Substitutions in an antibody Fv modelled against NrdR

The target is the transcriptional repressor NrdR from Rickettsiales.

Target sequence: MKCPFCQSANISVKDSRETDNGRTIRRRRHCLSCKGRFTTFERIQTRKLFVVKRSGTKRPFDSSKILNSITTALRKRNFTSDQIDELTNKITLKIESSINKEIPSRTIGKLIMQELAKIDQVAYIRFASVYKDFATAQDFAKFISKIKK

Starting Fv, with VH and VL each numbered sequentially: VH: DVQLQESGPSLVKPSQTLSLTCSVTGDSIRYVQWSWIRKFPGNRLEYMGYVALFGLLDYNPSLKSRISITRDTSKNQYYLDLNSVTTEDTATYYCANGNLDYWGQGTLVTVSA VL: DIVLTQSPATLSVTPGNSVSLSCRASQSVSKFLHWYQQKSHESPRLLIKYGSRRESGIPSRFRGRGRGTRFRLSINSVETEDFGMYFCQQDLLQPPTFGGGTKLEIK

In silico complex, binder last:
Amino acid sequence: MKCPFCQSANISVKDSRETDNGRTIRRRRHCLSCKGRFTTFERIQTRKLFVVKRSGTKRPFDSSKILNSITTALRKRNFTSDQIDELTNKITLKIESSINKEIPSRTIGKLIMQELAKIDQVAYIRFASVYKDFATAQDFAKFISKIKK
Amino acid sequence: DVQLQESGPSLVKPSQTLSLTCSVTGDSIRYVQWSWIRKFPGNRLEYMGYVALFGLLDYNPSLKSRISITRDTSKNQYYLDLNSVTTEDTATYYCANGNLDYWGQGTLVTVSA
Amino acid sequence: DIVLTQSPATLSVTPGNSVSLSCRASQSVSKFLHWYQQKSHESPRLLIKYGSRRESGIPSRFRGRGRGTRFRLSINSVETEDFGMYFCQQDLLQPPTFGGGTKLEIK
Repeated sequence: MKCPFCQSANISVKDSRETDNGRTIRRRRHCLSCKGRFTTFERIQTRKLFVVKRSGTKRPFDSSKILNSITTALRKRNFTSDQIDELTNKITLKIESSINKEIPSRTIGKLIMQELAKIDQVAYIRFASVYKDFATAQDFAKFISKIKK
Repeated sequence: DVQLQESGPSLVKPSQTLSLTCSVTGDSIRYVQWSWIRKFPGNRLEYMGYVALFGLLDYNPSLKSRISITRDTSKNQYYLDLNSVTTEDTATYYCANGNLDYWGQGTLVTVSA
Repeated sequence: DIVLTQSPATLSVTPGNSVSLSCRASQSVSKFLHWYQQKSHESPRLLIKYGSRRESGIPSRFRGRGRGTRFRLSINSVETEDFGMYFCQQDLLQPPTFGGGTKLEIK
């Protein structure tokens, strides 16, 4: 497991507890390299779900990637770990509630942006900048100036 | 805190386009997603859709061919256009933030000949 | 779409008594069900998020319970200011949907 902030593998578990009627184990983790804190969830998976990348490649769904994305987007944004966990769980449930066995990676990105847009503009921008692939630094700066208004 | 106010015509003829404006004031910097909801006579509520920055939007499938939600960031406004209205579109229209914890006062729009 | 069925449609109650309103979802919405109050000529007011979390400024006589498909809103010792419409709303599954409402009225 790599730190979502600095990609170090030097991660300790500080706390573990059951949630969601015992179906989820929530672990609070600490990066010993950058001192970042983040939470992971371990769930019993009773149905296989695959993510279809833009290339057509299929990979098993990994909810920890959603948690990492949310944690990174909300770092230092004055949200409790419980709020981050709640948001991550909501997005994971939206994905797992799909009738389809396959989900496009762009749909996952849309779901994350949808939820971030409800709660924090900066977190939304951080996540979107990874997904939107702005062509130049000038395009990004122009976009930021519109939002500050 | 955020305040929202709907504006637009109170009467629209069948087959025309219903166009409403939501003006947002106060501390709107935390919110980038804006929604439209309507309440029919008889108290049935329907979520219509939202718009957010970067072209993110989603519409209720029941309205997808008739609805457009847009925004003008420079005016801090967002808009609802509902095409080809019928008397069944008579409702009170609300704008709200993405979390639905801030609502406008609502505006009654009647569709009649 | 997820259908939320609220019962009863109308509840007549004398102030001071307690009531319980039901909301049933056509499929699981986990804890992502919320309760709103709407009085005459007012906008909906959020009371309860996530099945049981009271919003800031909401009196403790309002209590939400439930998860999955069955949810309840309780109002202990109803006050005259509590009369109006109550709606449940889910936002786990698209599109977000509302229940048909329960009218709480005096008597």

All structures and binding effects here are inferred by computation, not observed in experiments.

The first variant combines VH R30L/F54T with VL S30T/L93I. VH F54, in CDR-H2, lies against target Y124, I125, A128, F134 and F143, while the other positions only graze the target. The predicted effect is strongly negative, and no reliable pose emerges. Threonine is probably too small and polar for that hydrophobic patch, though the other substitutions may contribute.

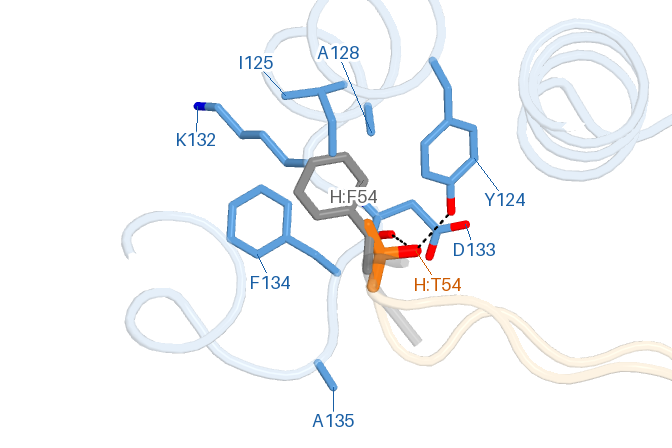
VH F54T near target Y124, I125, A128 and F134, with the old side chain in gray, the new one in orange and target residues in blue. The close-ups each come from a single predicted structure, whose polar contacts are dashed; the text follows the consensus of the predictions, so the two can differ.

Next comes VH Y50M/L53F with VL D91L/L92A. VH Y50 rests on target Q114, and the VH L53 backbone hydrogen-bonds to target Y124. In CDR-L3, VL D91 pairs with target K90 and VL L92 touches target L93. This variant is far inferior to the starting design by the score. Its placement is too uncertain to interpret, but leucine cannot replace aspartate in a salt bridge.

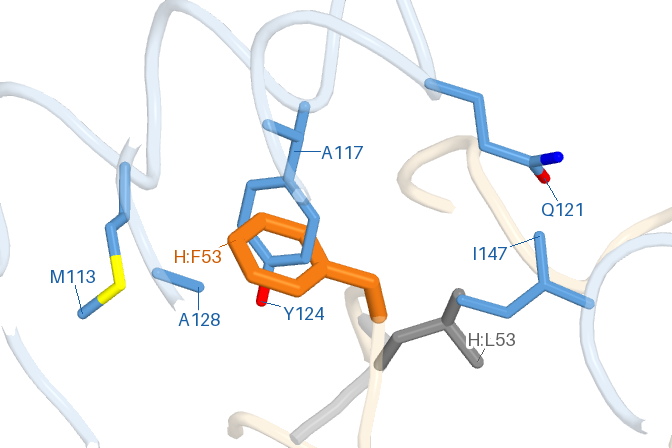
VH L53F laid onto the earlier design's pose, near target M113, A117, Q121 and Y124.

VH I29T/N99A changes a CDR-H1 residue that brushes target Q121 and a CDR-H3 residue that brushes target K118. The pair is predicted to stabilize the complex and becomes the reference, the design that subsequent variants build on and are compared with. VH T29 makes a backbone hydrogen bond to target Q121 and contacts K146, while VH A99 stays marginal and VH Q33 loses its hydrogen bond to target Q114. A better-seated CDR-H1 may explain the gain, although neither substitution is tested alone.

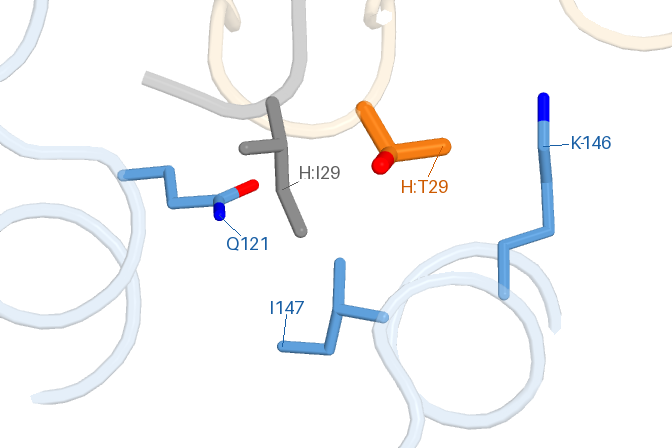
VH I29T with target Q121, K146 and I147.

In VH V32P/Q33A/G98A, the valine sits against target A117, Q121, Y124 and F143, the glutamine touches A117, and the glycine just reaches K118. The predicted effect is positive, so all three are carried forward. VH P32 trades target F143 for D120, VH A33 still meets A117, and VH A98 and A99 both settle against K118. VH L53 and the VH R30 backbone also engage target Q121, although VH Y50 loses its hold on Q114 and VL D91 a salt bridge to K118. Compact side chains and stiffer loops plausibly let VH fit closer to these helical residues.

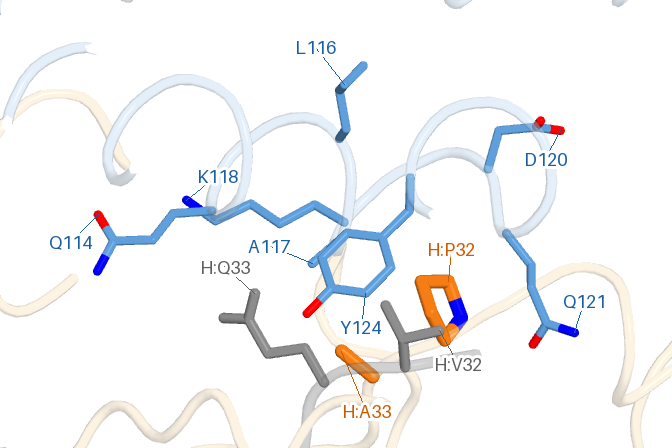
VH V32P/Q33A near target A117, K118, D120, Q121 and Y124.

VL Y50S/G51A alters CDR-L2, where the tyrosine leans on target E86 and the glycine has no lasting contact. The score is essentially unchanged, and the reference stays. VL S50 hydrogen-bonds to target E86 and VL A51 touches nothing steadily, so a polar contact seems to substitute adequately for the ring.

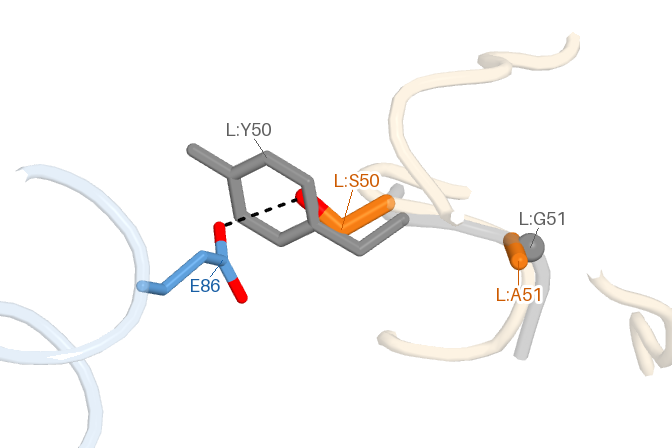
VL Y50S/G51A beside target E86.

Another variant joins VH P32S/F54Y to VL F32Y/R53A. VH P32 contacts target A117, D120, Q121 and Y124, and VH F54 fills the hydrophobic patch, here including F140. VL F32 lies on target K90, and VL R53 forms a salt bridge with E86. The result is expected to be a weaker binder. VH S32 hydrogen-bonds to the target A117 backbone and VL Y32 to E86 and the K90 backbone, but VH Y54 loses target A128, D139 and F140, and the VL R53 salt bridge disappears. The new hydrogen bonds apparently do not repay the lost packing and charge pairing.

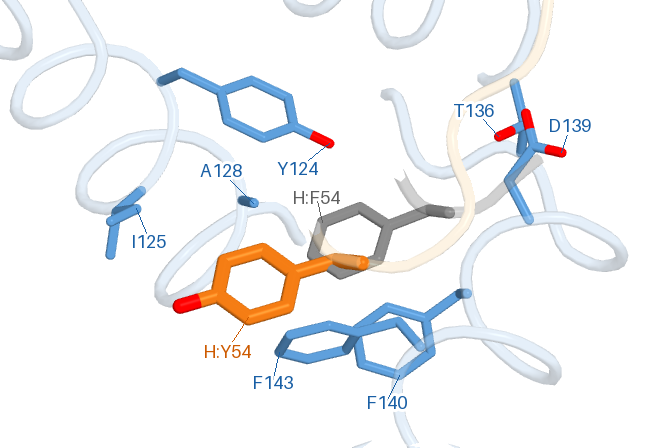
VH F54Y near target Y124, I125, A128, F140 and F143.

VH Y31F/P32V is paired with VL S30G/K31G. VH Y31 and VL S30 make only glancing contacts, VH P32 sits on target A117 and its neighbours, and VL K31 forms a salt bridge with target E86. The combination is predicted to destabilize the complex. Neither glycine holds contact with the target, VH F31 remains peripheral, and VH V32 keeps target A117, Q121 and Y124. The VH R30 backbone bond to target Q121 and the VH A99 contact with K118 also go. Lost charge pairing and a floppier CDR-L1 are possible causes.

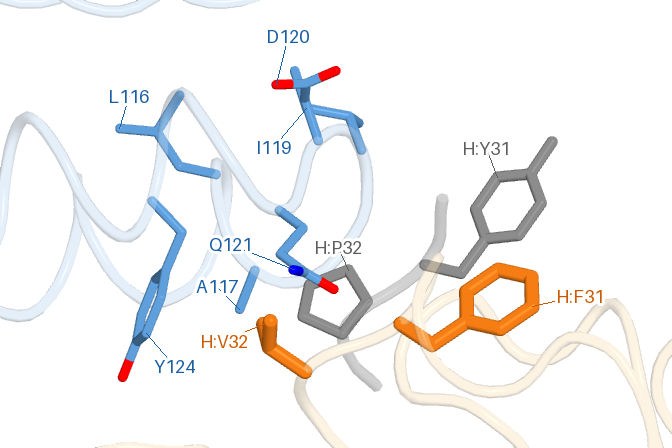
VH Y31F/P32V near target A117, I119, D120, Q121 and Y124.

With VH Y31N/A33K/F54T and VL D91Q, the residues replaced respectively skim target Q121, touch A117, occupy the hydrophobic patch and pair with K90. The predicted effect is severely negative, leaving no trustworthy binding geometry. Shrinking VH F54, neutralizing VL D91 and placing a long lysine where alanine meets the helix could each be responsible.

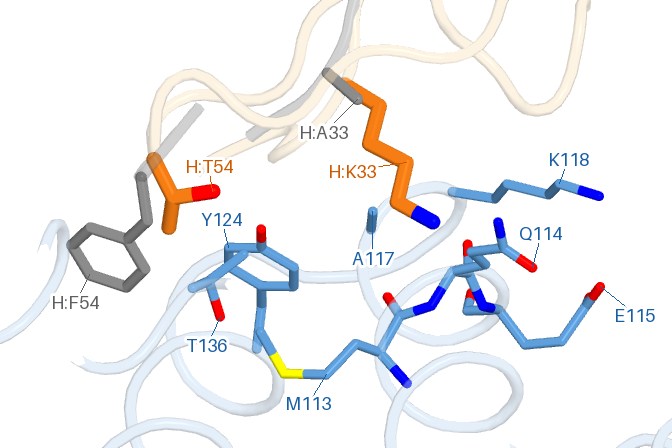
VH A33K/F54T laid onto the earlier design's pose, near target Q114, A117, K118 and Y124.

VH A33G/F54L/L56P with VL D91A revisits three of those sites and adds VH L56, which spans target K110, M113, Q114 and Y124. This is expected to be a much weaker binder. The pose moves, VH G33 hardly reaches target A117, VH L54 retains only Y124 and F143 from the patch, and VH P56 has no stable partner. VL A91 keeps a backbone hydrogen bond to target K90 but no salt bridge. Proline may also distort CDR-H2, since VH L53 loses contacts too.

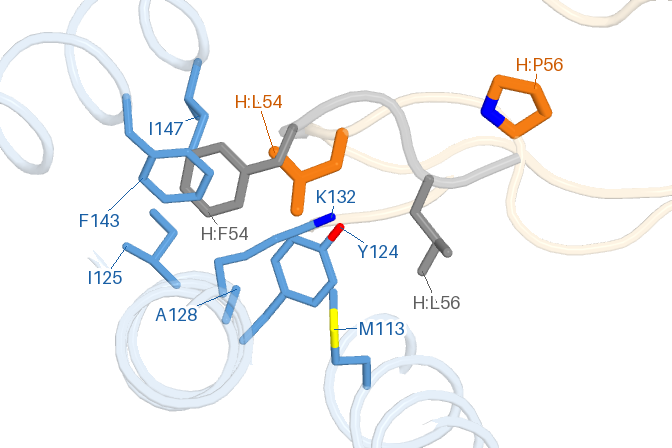
VH F54L/L56P near target M113, Y124, I125, A128 and F143.

VL S28T/Y50S/G51A repeats the CDR-L2 pair, replacing the tyrosine on target E86, and adds a CDR-L1 position with no persistent contact. The predicted effect is neutral, and nothing is kept. VL S50 again hydrogen-bonds to target E86, and VL D91 regains its salt bridge to K118. VL T28 remains out of contact, which probably explains why adding it matters so little.

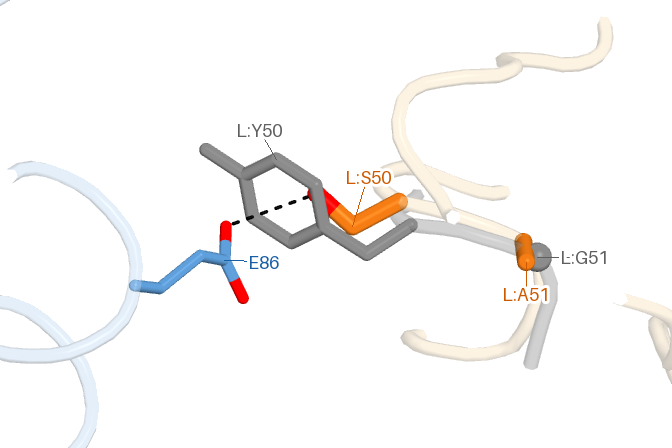
VL Y50S/G51A with target E86.

The next combination is VH Y50N with VL S28T/Y50S/P96D. VH Y50 now only grazes target Q114, VL Y50 rests on E86, and VL S28 and P96 have no steady target contact. The variant is superior by the score and becomes the reference. Of the new side chains, only VL S50 even brushes the target. Elsewhere, VH F54 picks up target F134, and backbone hydrogen bonds form from VH L57 to K110 and VL D91 to K94, while VH P32, A33 and L56 give up some packing. Since VL S28T/Y50S was part of a neutral variant, VH Y50N or VL P96D may be reshaping the loops, but their direct contacts do not explain the gain.

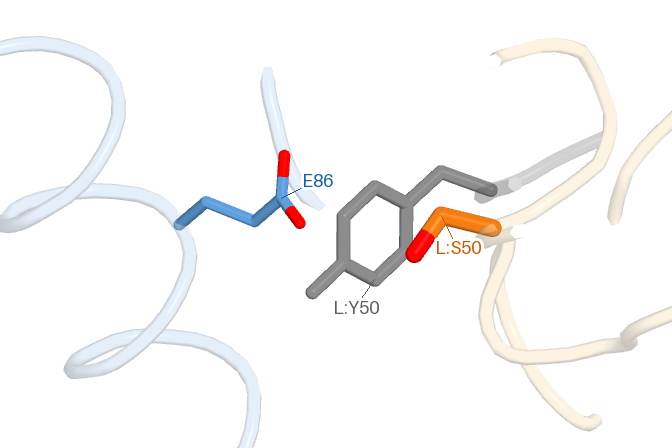
VL Y50S next to target E86.

VL V29L/K31R changes a valine with no regular target contact and the lysine paired with target E86. By the score it is level with the reference, which is retained. VL L29 stays clear of the target, VL R31 only skims E86, and VH L57 loses its bond to target K110. The VL K31 salt bridge therefore looks dispensable, at least when a positive side chain remains.

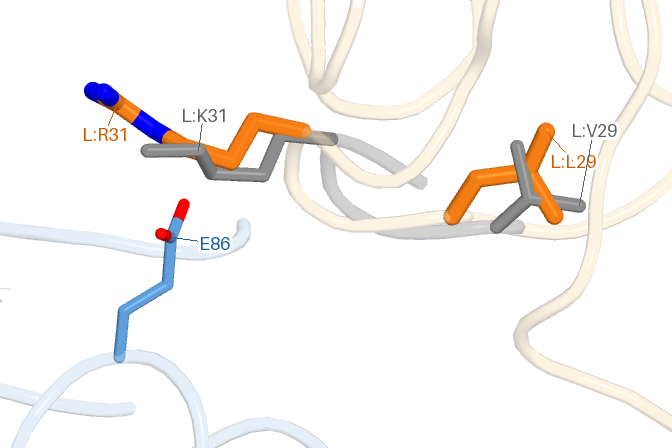
VL V29L/K31R near target E86.

In VH R30A/Y31H/A98I with VL F32M, VH R30 and Y31 lightly touch target Q121, VH A98 meets K118, and VL F32 covers E86 and K90. These substitutions are predicted to destabilize the complex greatly. VH I98 and VL M32 keep the same partners, and VH A30 and H31 contribute little contact. However, the pose shifts, pulling VH F54 off target I125 and A128, and VH L53 off F143. The bulkier isoleucine may wedge the Fv away, though it is not tested alone.

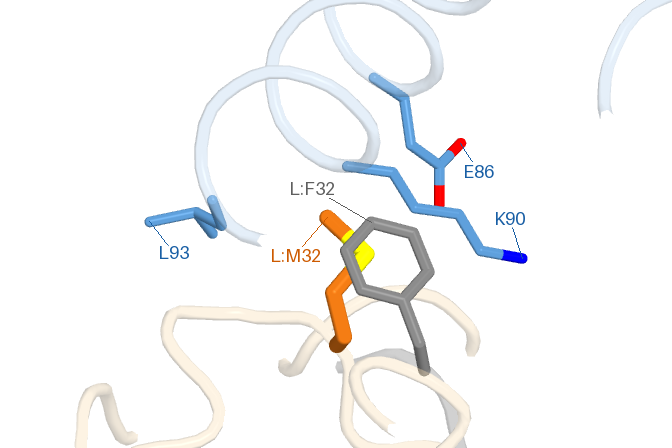
VL F32M with target E86, K90 and L93.

VH P32Y/L56Q replaces the proline against target A117, Q121 and Y124 and the leucine against K110 and M113. A much weaker binder is expected. VH Y32 hydrogen-bonds to target Q121 and VH Q56 to Y124, but most of the packing at these positions vanishes, along with backbone hydrogen bonds from VH T29 and L53. Tyrosine is probably too large for its site, and glutamine a poor match for target M113.

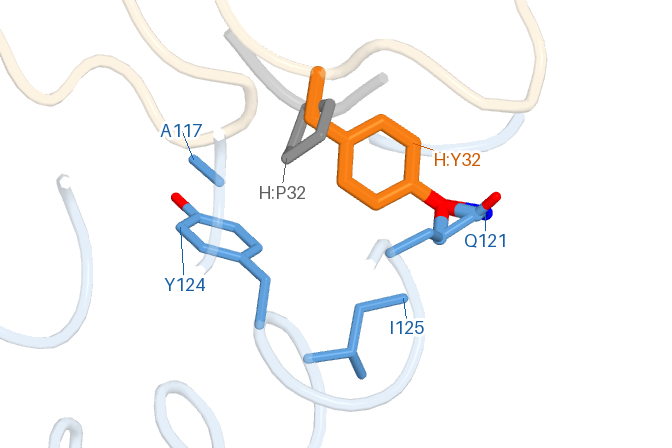
VH P32Y near target A117, Q121, Y124 and I125.

VH P32V with VL L93S restores the original valine at that same proline site and replaces a leucine that grazes target S97. The predicted effect is negligible, so the reference stands. VH V32 keeps the proline's partners and adds target F143, while VL S93 falls out of contact. VH T29 exchanges its bond to target Q121 for contact with K146. Either compact nonpolar residue seems to suit VH position 32, suggesting that the earlier loss involving P32V came from the accompanying substitutions.

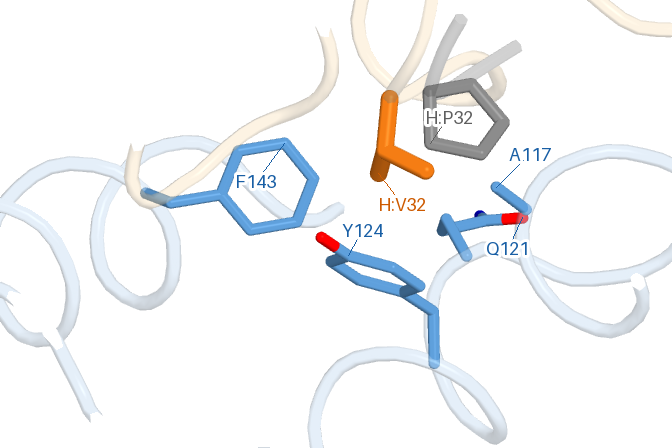
VH P32V with target A117, Q121, Y124 and F143.

VH F54I with VL F32P changes the ring on target Y124, I125, A128, F134, F140 and F143 and the ring on E86 and K90. By the score, the pair is far inferior. VH I54 reaches only target Y124 and F143, and VL P32 only K90. Backbone bonds from VH L53 and L57 and the VL K31 salt bridge are lost as well. As with leucine, hydrophobicity at VH 54 appears insufficient without the ring's breadth, though proline may also disturb CDR-L1.

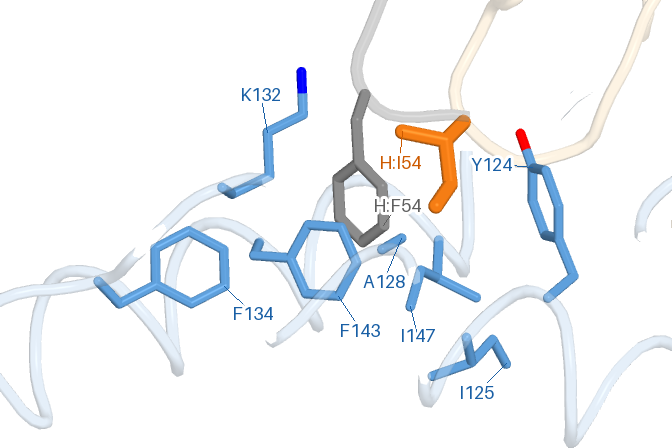
VH F54I near target Y124, I125, A128, F134 and F143.

VH F54Y with VL F32Q/Q94Y alters the same two rings and a CDR-L3 glutamine that hydrogen-bonds to target Q114. The predicted effect is heavily negative. VH Y54 keeps target Y124, A128 and F143 but loses I125, F134 and F140. VL Q32 retains only target K90, and VL Y94 finds no steady partner. Both VH F54Y variants cover less of the patch, suggesting that the hydroxyl fits poorly, although the VL substitutions may share the blame.

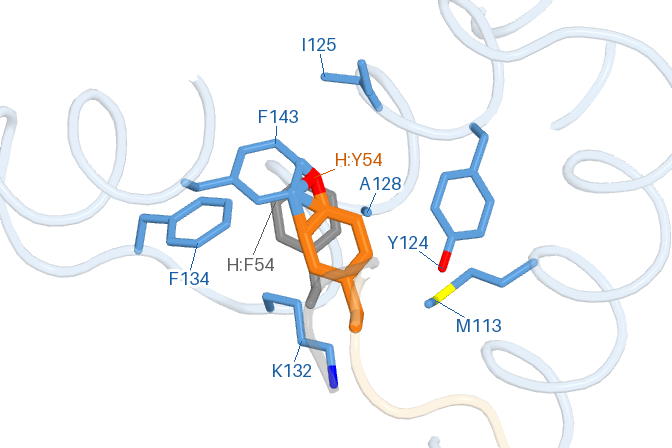
VH F54Y near target Y124, I125, A128, F134 and F143.

The best design overall carries VH I29T/V32P/Q33A/Y50N/G98A/N99A and VL S28T/Y50S/P96D. It is far superior to the start by the score, and its interface is predicted with confidence.

Final sequence: VH: DVQLQESGPSLVKPSQTLSLTCSVTGDSTRYPAWSWIRKFPGNRLEYMGNVALFGLLDYNPSLKSRISITRDTSKNQYYLDLNSVTTEDTATYYCANAALDYWGQGTLVTVSA VL: DIVLTQSPATLSVTPGNSVSLSCRASQTVSKFLHWYQQKSHESPRLLIKSGSRRESGIPSRFRGRGRGTRFRLSINSVETEDFGMYFCQQDLLQPDTFGGGTKLEIK

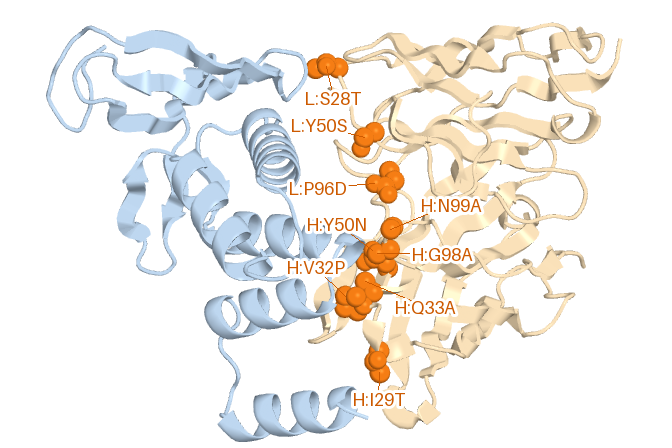
The whole final complex, with the target in pale blue, the binder in pale orange and side chains that differ from the start as orange spheres.

Against this target, the predictions favor a nonpolar CDR-H2: phenylalanine at VH 54 on the patch formed by target Y124, I125, A128, F134, F140 and F143, leucine at VH 53 beside it, and leucine at VH 56 on target K110 and M113. Near target A117, K118 and Q121 they favor compact residues, namely threonine at VH 29, proline or valine at VH 32, and alanine at VH 33, 98 and 99.

On VL, the favored arrangement is aspartate at 91 for target K90 and K118, phenylalanine at 32 across E86 and K90, glutamine at 94 for Q114, and positive residues at 31 and 53 near E86. Framework VL R67 adds contacts to target E18 and N21, though it is never varied. VL 28, 29, 50, 51 and 93 appear tolerant of the changes tried.

The predictions argue against replacing VH F54 or VL F32, removing the charge of VL D91, adding bulk at VH 32, 33 or 98, and trading nonpolar packing for extra hydrogen bonds. Because every variant combines substitutions, each of these preferences is an inference from grouped changes.